The starting design is a 65-residue minibinder that lays two helices against a bacterial polymerase beta nucleotidyltransferase domain-containing protein. All structures and changes in binding described here are computed predictions, not measurements.

Target sequence: MGDGRAEDVRREGVLERVRRLVLSELEPWPVRVWLFGSWARGRQRRSSDIDVAVWPVRPLPADVLPKLRERLEESDVPYRVDVVDLSAVDPVFRSVVEREGILWKDGADG

Starting design: GDEELLQLYLDFFEAHKPQLRAMSARFEHEHLTLGLSQEEQAERKAAFTRAFRAMFDRYIERQAQ

Modelled complex:
Amino acid sequence: MGDGRAEDVRREGVLERVRRLVLSELEPWPVRVWLFGSWARGRQRRSSDIDVAVWPVRPLPADVLPKLRERLEESDVPYRVDVVDLSAVDPVFRSVVEREGILWKDGADG
Amino acid sequence: GDEELLQLYLDFFEAHKPQLRAMSARFEHEHLTLGLSQEEQAERKAAFTRAFRAMFDRYIERQAQ
Repeated sequence: MGDGRAEDVRREGVLERVRRLVLSELEPWPVRVWLFGSWARGRQRRSSDIDVAVWPVRPLPADVLPKLRERLEESDVPYRVDVVDLSAVDPVFRSVVEREGILWKDGADG
Repeated sequence: GDEELLQLYLDFFEAHKPQLRAMSARFEHEHLTLGLSQEEQAERKAAFTRAFRAMFDRYIERQAQ
């Protein structure tokens, strides 16, 4: 069954749903956001988590990312979404995400 | 070179997701509940960053065997 087109449409729909949820929750905050991992590389399996990375340009209130995770868990998205705080990881890993991720939000506010 | 390091970090992340998720949850819970000063928050973030790097370094050592 040649369903490559149908699978691409499903993936794009799931990713768009996740993107909208993430950006809606993070809109008031000066953060940069990427999709990364297997979904960004087009190598996702049916059980693959969707990986979202957040770089806070300035420190966030402690409840911002936990609330985002809760909203994602409560959504109808049929995949687990991992939210990774890049300010709390090795700086080399941050560089990897910046190079390989798909930018969803640019946190550059003047 | 850079592509090999990139792939190692991505493989590490995939192999340790449950552990990294648990670390992050504990870190965030502590930030929500402990009333930390700005200096204490920075100190805890630095400690978490070191723990992340130590996990990566150990993973790399196992790959070299």

On the binder's first helix, Tyr9 and Phe13 cover a hydrophobic patch that includes target Phe36, Val84, Phe93 and Val96, while Lys17 and Arg21 face the target's acidic cluster of Asp49, Asp51 and Asp82. The second helix follows the target loop from Ser87 to Asp90. Each step changes one binder residue in the baseline, the best design so far.

## Step 1: p.Thr49Tyr

Binder Thr49, on the second helix, only grazes the target's Ser87–Asp90 loop. What happens with tyrosine here?

Predicted binding is weaker, and the change is dropped. The binder can no longer be placed reliably, perhaps because the ring finds too little room against the loop.

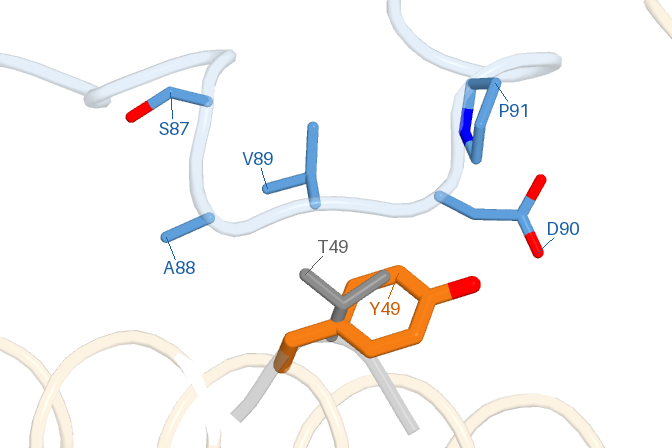
The p.Thr49Tyr change, with the old side chain gray, the new one orange and target Ser87 to Pro91 blue. The close-ups each come from a single predicted structure, whose polar contacts are dashed; a bond that most other predictions lack is treated as absent in the text.

## Step 2: p.Phe48Trp

Neighbouring binder Phe48 rests against target Ala88. Does a larger ring matter?

Predicted affinity is essentially unchanged, so phenylalanine stays. Tryptophan also rests on Ala88, and its extra surface seems to add little, although binder His31 now meets target Ala62.

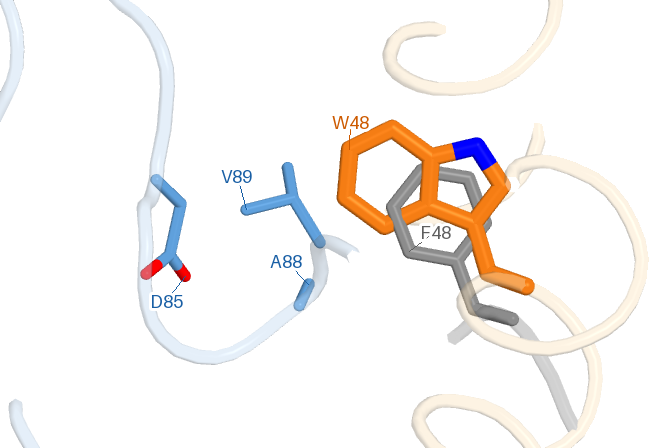
The p.Phe48Trp change beside target Asp85, Ala88 and Val89.

## Step 3: p.Phe52Val

Binder Phe52, on the second helix, lies against target Val89, Asp90 and Phe93. How does valine compare?

The change is expected to reduce affinity and is set aside. No dependable bound arrangement emerges; valine is probably too short to cover the surface the ring did.

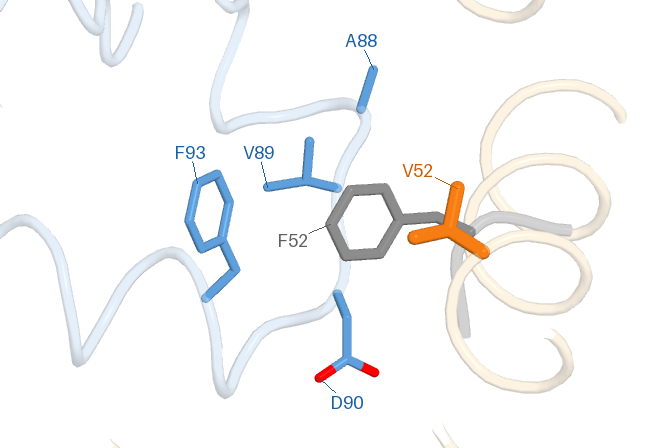
The p.Phe52Val change near target Val89, Asp90 and Phe93.

## Step 4: p.Phe13Tyr

Binder Phe13 nestles among target Phe36, Asp51, Val84 and Phe93. What does adding a hydroxyl do?

The modelled interaction holds steady, and the baseline stands. Tyrosine keeps those contacts and hydrogen-bonds to Asp51, which may only repay the cost of stripping water from both polar groups.

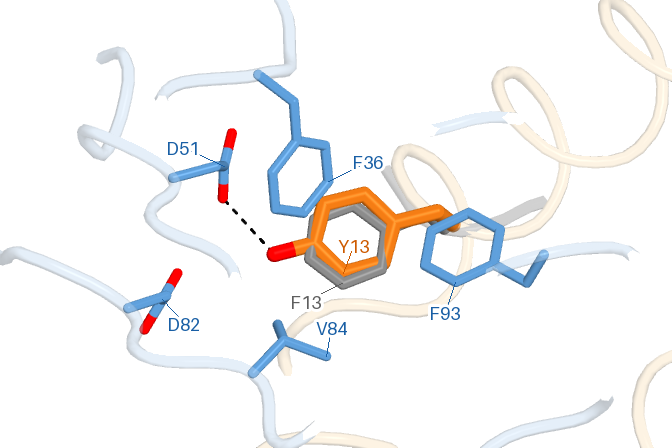
The p.Phe13Tyr change among target Phe36, Asp51, Val84 and Phe93.

## Step 5: p.Leu32Val

Late in the first helix, binder Leu32 touches target Ala62, Asp63 and Pro66. What follows from shortening it?

There is no clear predicted gain or loss, so leucine remains. Valine keeps Asp63 and Pro66, which apparently suffices. Elsewhere, binder Leu10 reaches target Glu100, while binder Lys17 loses its salt bridges to target Asp49 and Asp82.

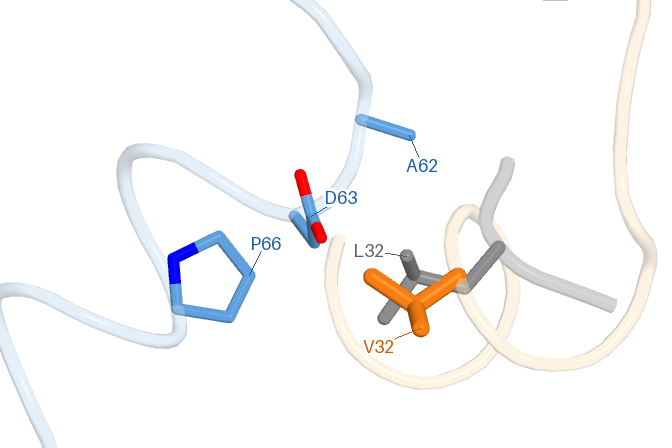
The p.Leu32Val change beside target Ala62, Asp63 and Pro66.

## Step 6: p.Arg53Lys

Binder Arg53, on the second helix, forms a salt bridge with target Asp90. How does a different positive side chain fare?

Lysine is predicted to boost binding and enters the baseline. It lies against Asp90 without the salt bridge, and binder Thr49 now presses on target Val89. The smaller side chain may let the helix settle more snugly along the loop.

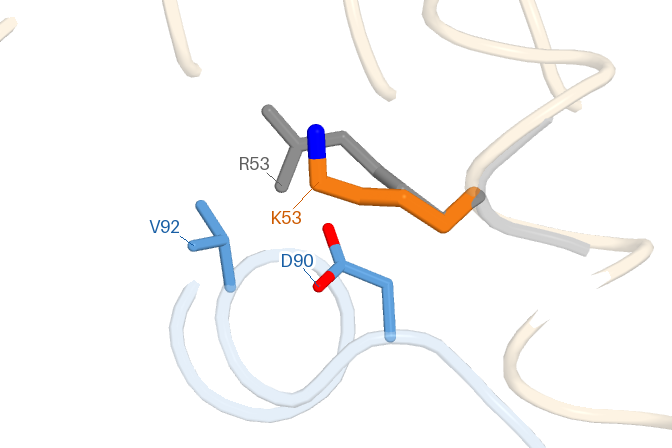
The p.Arg53Lys change near target Asp90 and Val92.

## Step 7: p.Phe52Leu

Binder Phe52 still contacts target Val89, Asp90 and Phe93. What if leucine takes its place?

The result is a predicted loss, with no trustworthy placement of the binder, so phenylalanine is kept. Taken with valine, this suggests that the site needs the reach or flat face of a ring, beyond simple hydrophobicity.

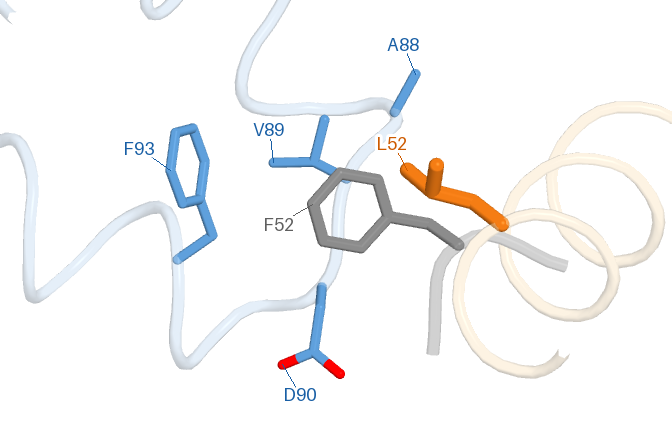
The p.Phe52Leu change near target Val89, Asp90 and Phe93.

## Step 8: p.Lys45Arg

On the second helix, binder Lys45 touches and hydrogen-bonds to target Ser87. Does arginine behave differently?

Expected affinity is about the same, and lysine stays. Arginine keeps the hydrogen bond and leans on target Ala88, while binder His31 meets target Ala62. Either long donor seems adequate.

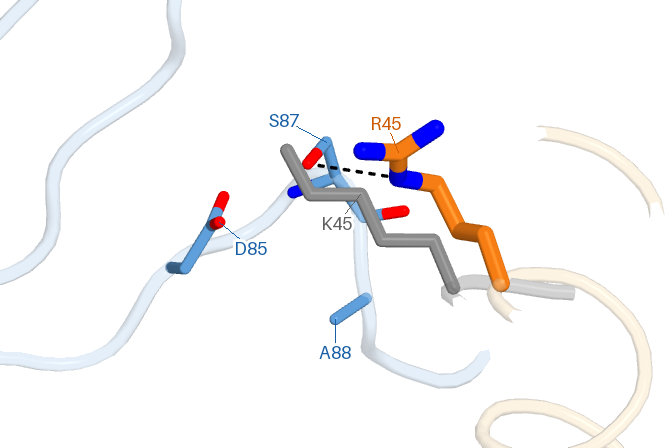
The p.Lys45Arg change beside target Asp85, Ser87 and Ala88.

## Step 9: p.Glu28Gly

Binder Glu28, on the first helix, pairs with the positive charge of target Arg69. What comes of removing its side chain?

This is predicted to diminish binding and is not kept. The bound position becomes uncertain. Glycine cannot form the salt bridge and may also loosen the helix.

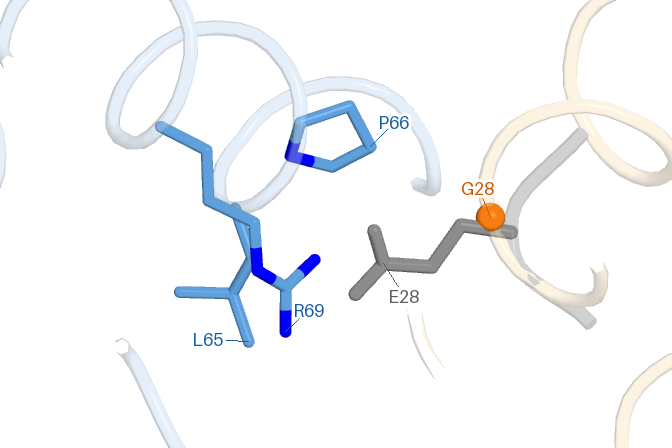
The p.Glu28Gly change near target Leu65, Pro66 and Arg69.

## Step 10: p.Leu6Ala

Early in the first helix, binder Leu6 contacts target Val96, Arg99 and Glu100. What does trimming it to alanine do?

The modelled interaction gets stronger, and Ala6 joins Lys53 in the baseline. Alanine touches only Val96, while binder His31 gains contact with target Ala62. Leucine may have fitted awkwardly beside the charged residues, whereas alanine keeps the nonpolar contact and favors a helix.

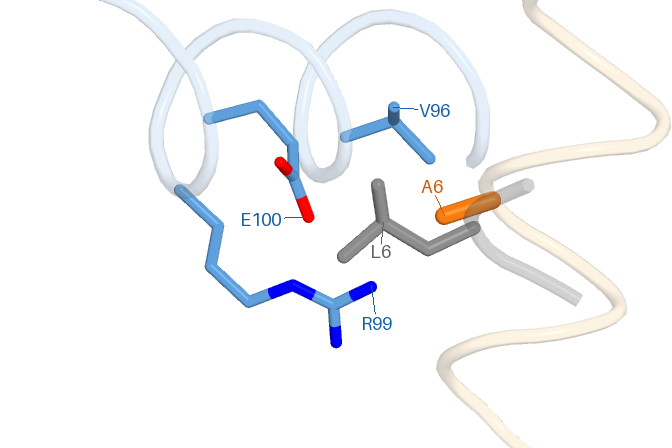
The p.Leu6Ala change beside target Val96, Arg99 and Glu100.

## Step 11: p.Leu32Phe

In this baseline, binder Leu32 touches target Ala62 and Asp63. How does an aromatic ring fare there?

Phenylalanine is expected to reduce affinity, so leucine stays. The ring contacts only Asp63, and probably fits this surface less well than the smaller leucine or valine.

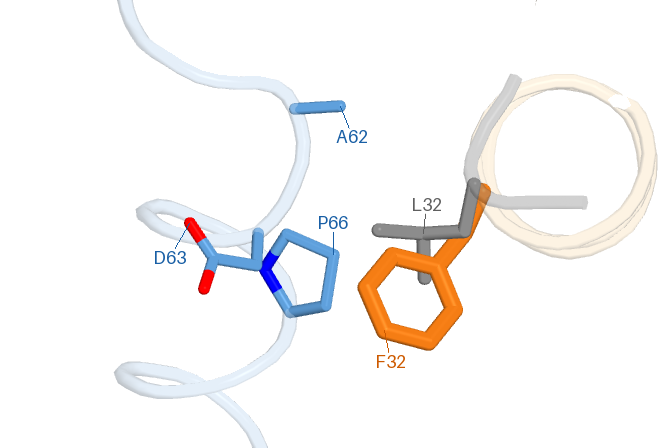
The p.Leu32Phe change beside target Ala62, Asp63 and Pro66.

## Step 12: p.Lys17Asn

Binder Lys17 makes salt bridges with target Asp49, Asp51 and Asp82. What is the effect of a neutral amide?

The modelled interaction gets weaker, and lysine is retained. Asparagine manages only a hydrogen bond to Asp82. Binder Glu14 no longer sits near the like charge of target Asp51, but that relief apparently cannot replace a positive charge within the acidic cluster.

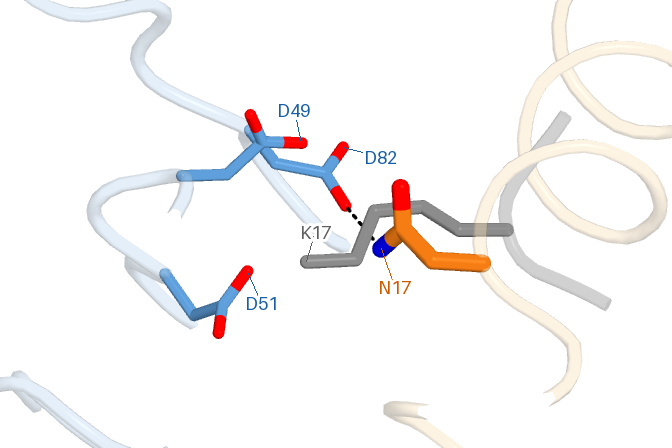
The p.Lys17Asn change facing target Asp49, Asp51 and Asp82.

## Step 13: p.Thr49Gly

Binder Thr49 now hydrogen-bonds to the backbone of target Ala88. What happens without its side chain?

Predicted binding is stronger, and Gly49 is carried forward. Glycine only brushes target Ala88, Val89 and Asp90. Together with the tyrosine result, this suggests a tight spot where close approach is worth more than a side-chain hydrogen bond.

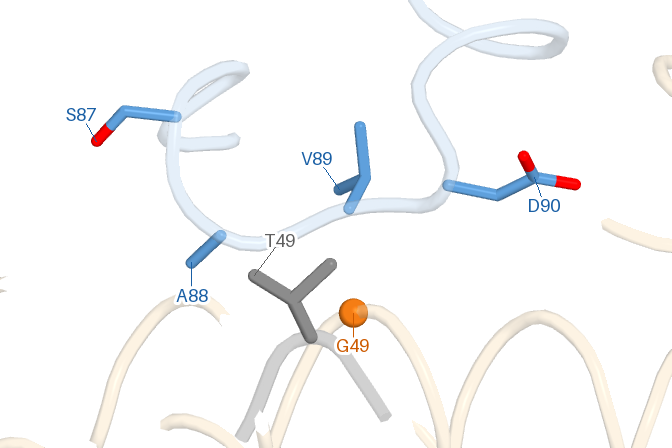
The p.Thr49Gly change along target Ser87 to Asp90.

## Step 14: p.Phe48Asn

Binder Phe48 still rests on target Ala88. How does a small polar residue compare?

It brings a predicted gain and becomes part of the baseline. Asparagine hydrogen-bonds to the backbone of Ala88. That exposed backbone probably suits an amide better than either aromatic ring, though tryptophan was tried on an earlier baseline.

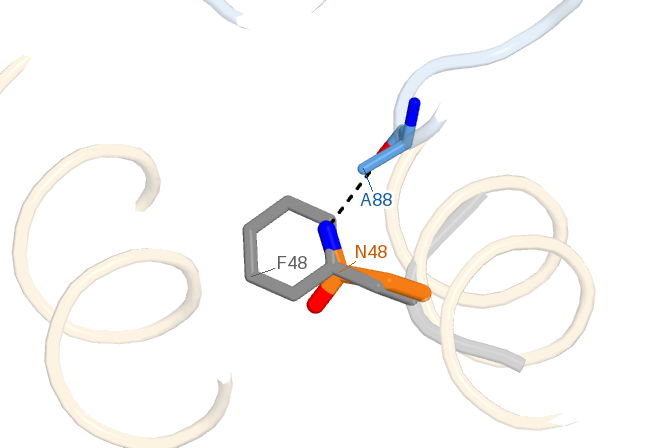
The p.Phe48Asn change beside target Ala88.

## Step 15: p.Ala51Gln

Binder Ala51, on the second helix, has no lasting contact with the target. Does a longer side chain make a difference?

Predicted binding stays level, so alanine remains. Binder Asn48 now also rests on target Ala88, but glutamine finds no stable partner, probably because it lies outside the interface.

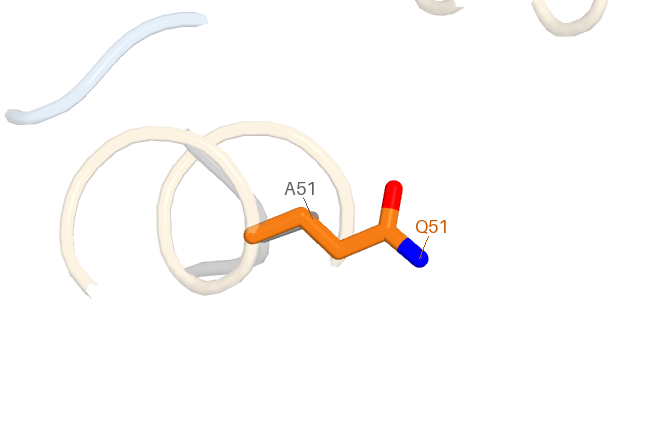
The p.Ala51Gln change, with no target residue near enough to draw.

## Step 16: p.Glu28Asp

Binder Glu28 retains its salt bridge to target Arg69. What does a shorter acid do?

The change is predicted to be neutral, and glutamate stays. Aspartate preserves the bridge and touches target Pro66. Set beside glycine, this suggests that charge matters more than exact length.

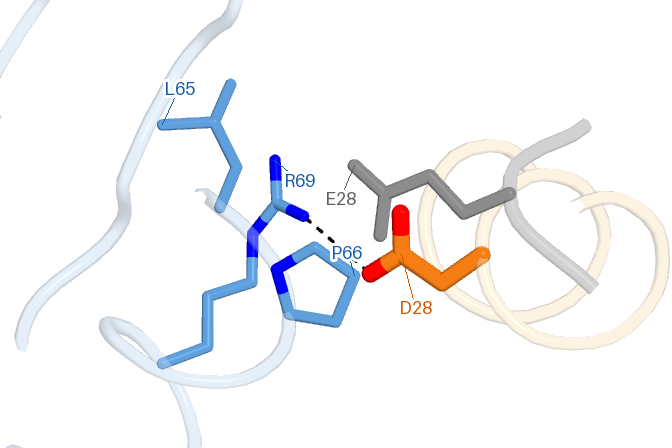
The p.Glu28Asp change near target Leu65, Pro66 and Arg69.

## Step 17: p.Phe27Leu

Binder Phe27, on the first helix, makes no consistent target contact. What happens with leucine?

The change is expected to enhance affinity and is kept. Leucine merely grazes target Ala88, which hardly explains the result. However, binder Glu28 now touches target Pro66, and binder Gly49 forms a backbone-to-backbone hydrogen bond with Ala88, so the helices may seat differently.

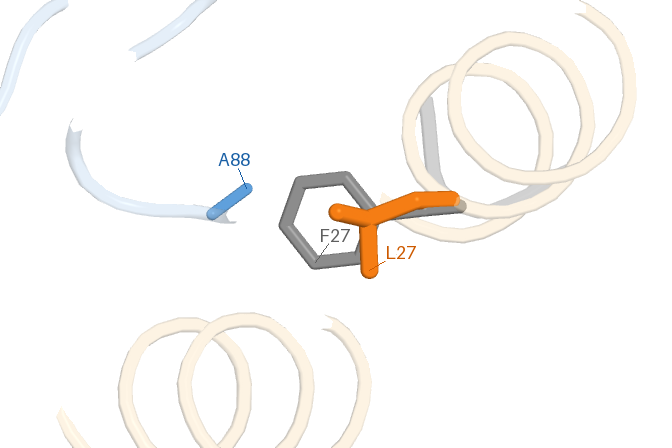
The p.Phe27Leu change near target Ala88.

## The overall best design

The best design carries p.Leu6Ala/p.Phe27Leu/p.Phe48Asn/p.Thr49Gly/p.Arg53Lys. Its predicted binding is far stronger than that of the start, and its interface is modelled with confidence.

Final sequence: GDEELAQLYLDFFEAHKPQLRAMSARLEHEHLTLGLSQEEQAERKAANGRAFKAMFDRYIERQAQ

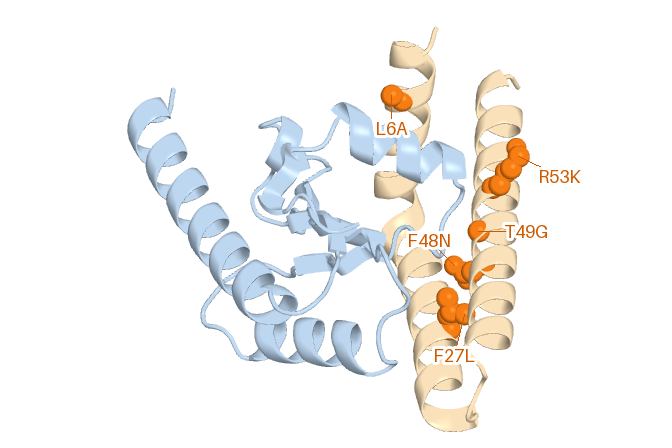
The final complex, with the target pale blue, the binder pale orange and side chains that differ from the start as orange spheres.

## What this target wants

Along the binder's first helix, the predictions favor a long positive side chain at 17 for the target's aspartate cluster, an acid at 28 for target Arg69, and phenylalanine or tyrosine at 13 for the hydrophobic patch. Binder Tyr9 and Arg21 also carry the modelled interface, though neither was varied. Alanine is preferred to leucine at 6, leucine to phenylalanine at 27, and an aliphatic residue to a ring at 32.

Along the second helix, they favor a close fit to the target loop: asparagine at 48 and glycine at 49 to bond with the backbone of target Ala88, phenylalanine at 52 against target Val89 and Phe93, and lysine at 53 beside target Asp90. Lysine or arginine serves at 45.

The predictions argue against bulky rings at binder positions 32 and 49, smaller aliphatic replacements at 52, and removing the charge at 17 or 28.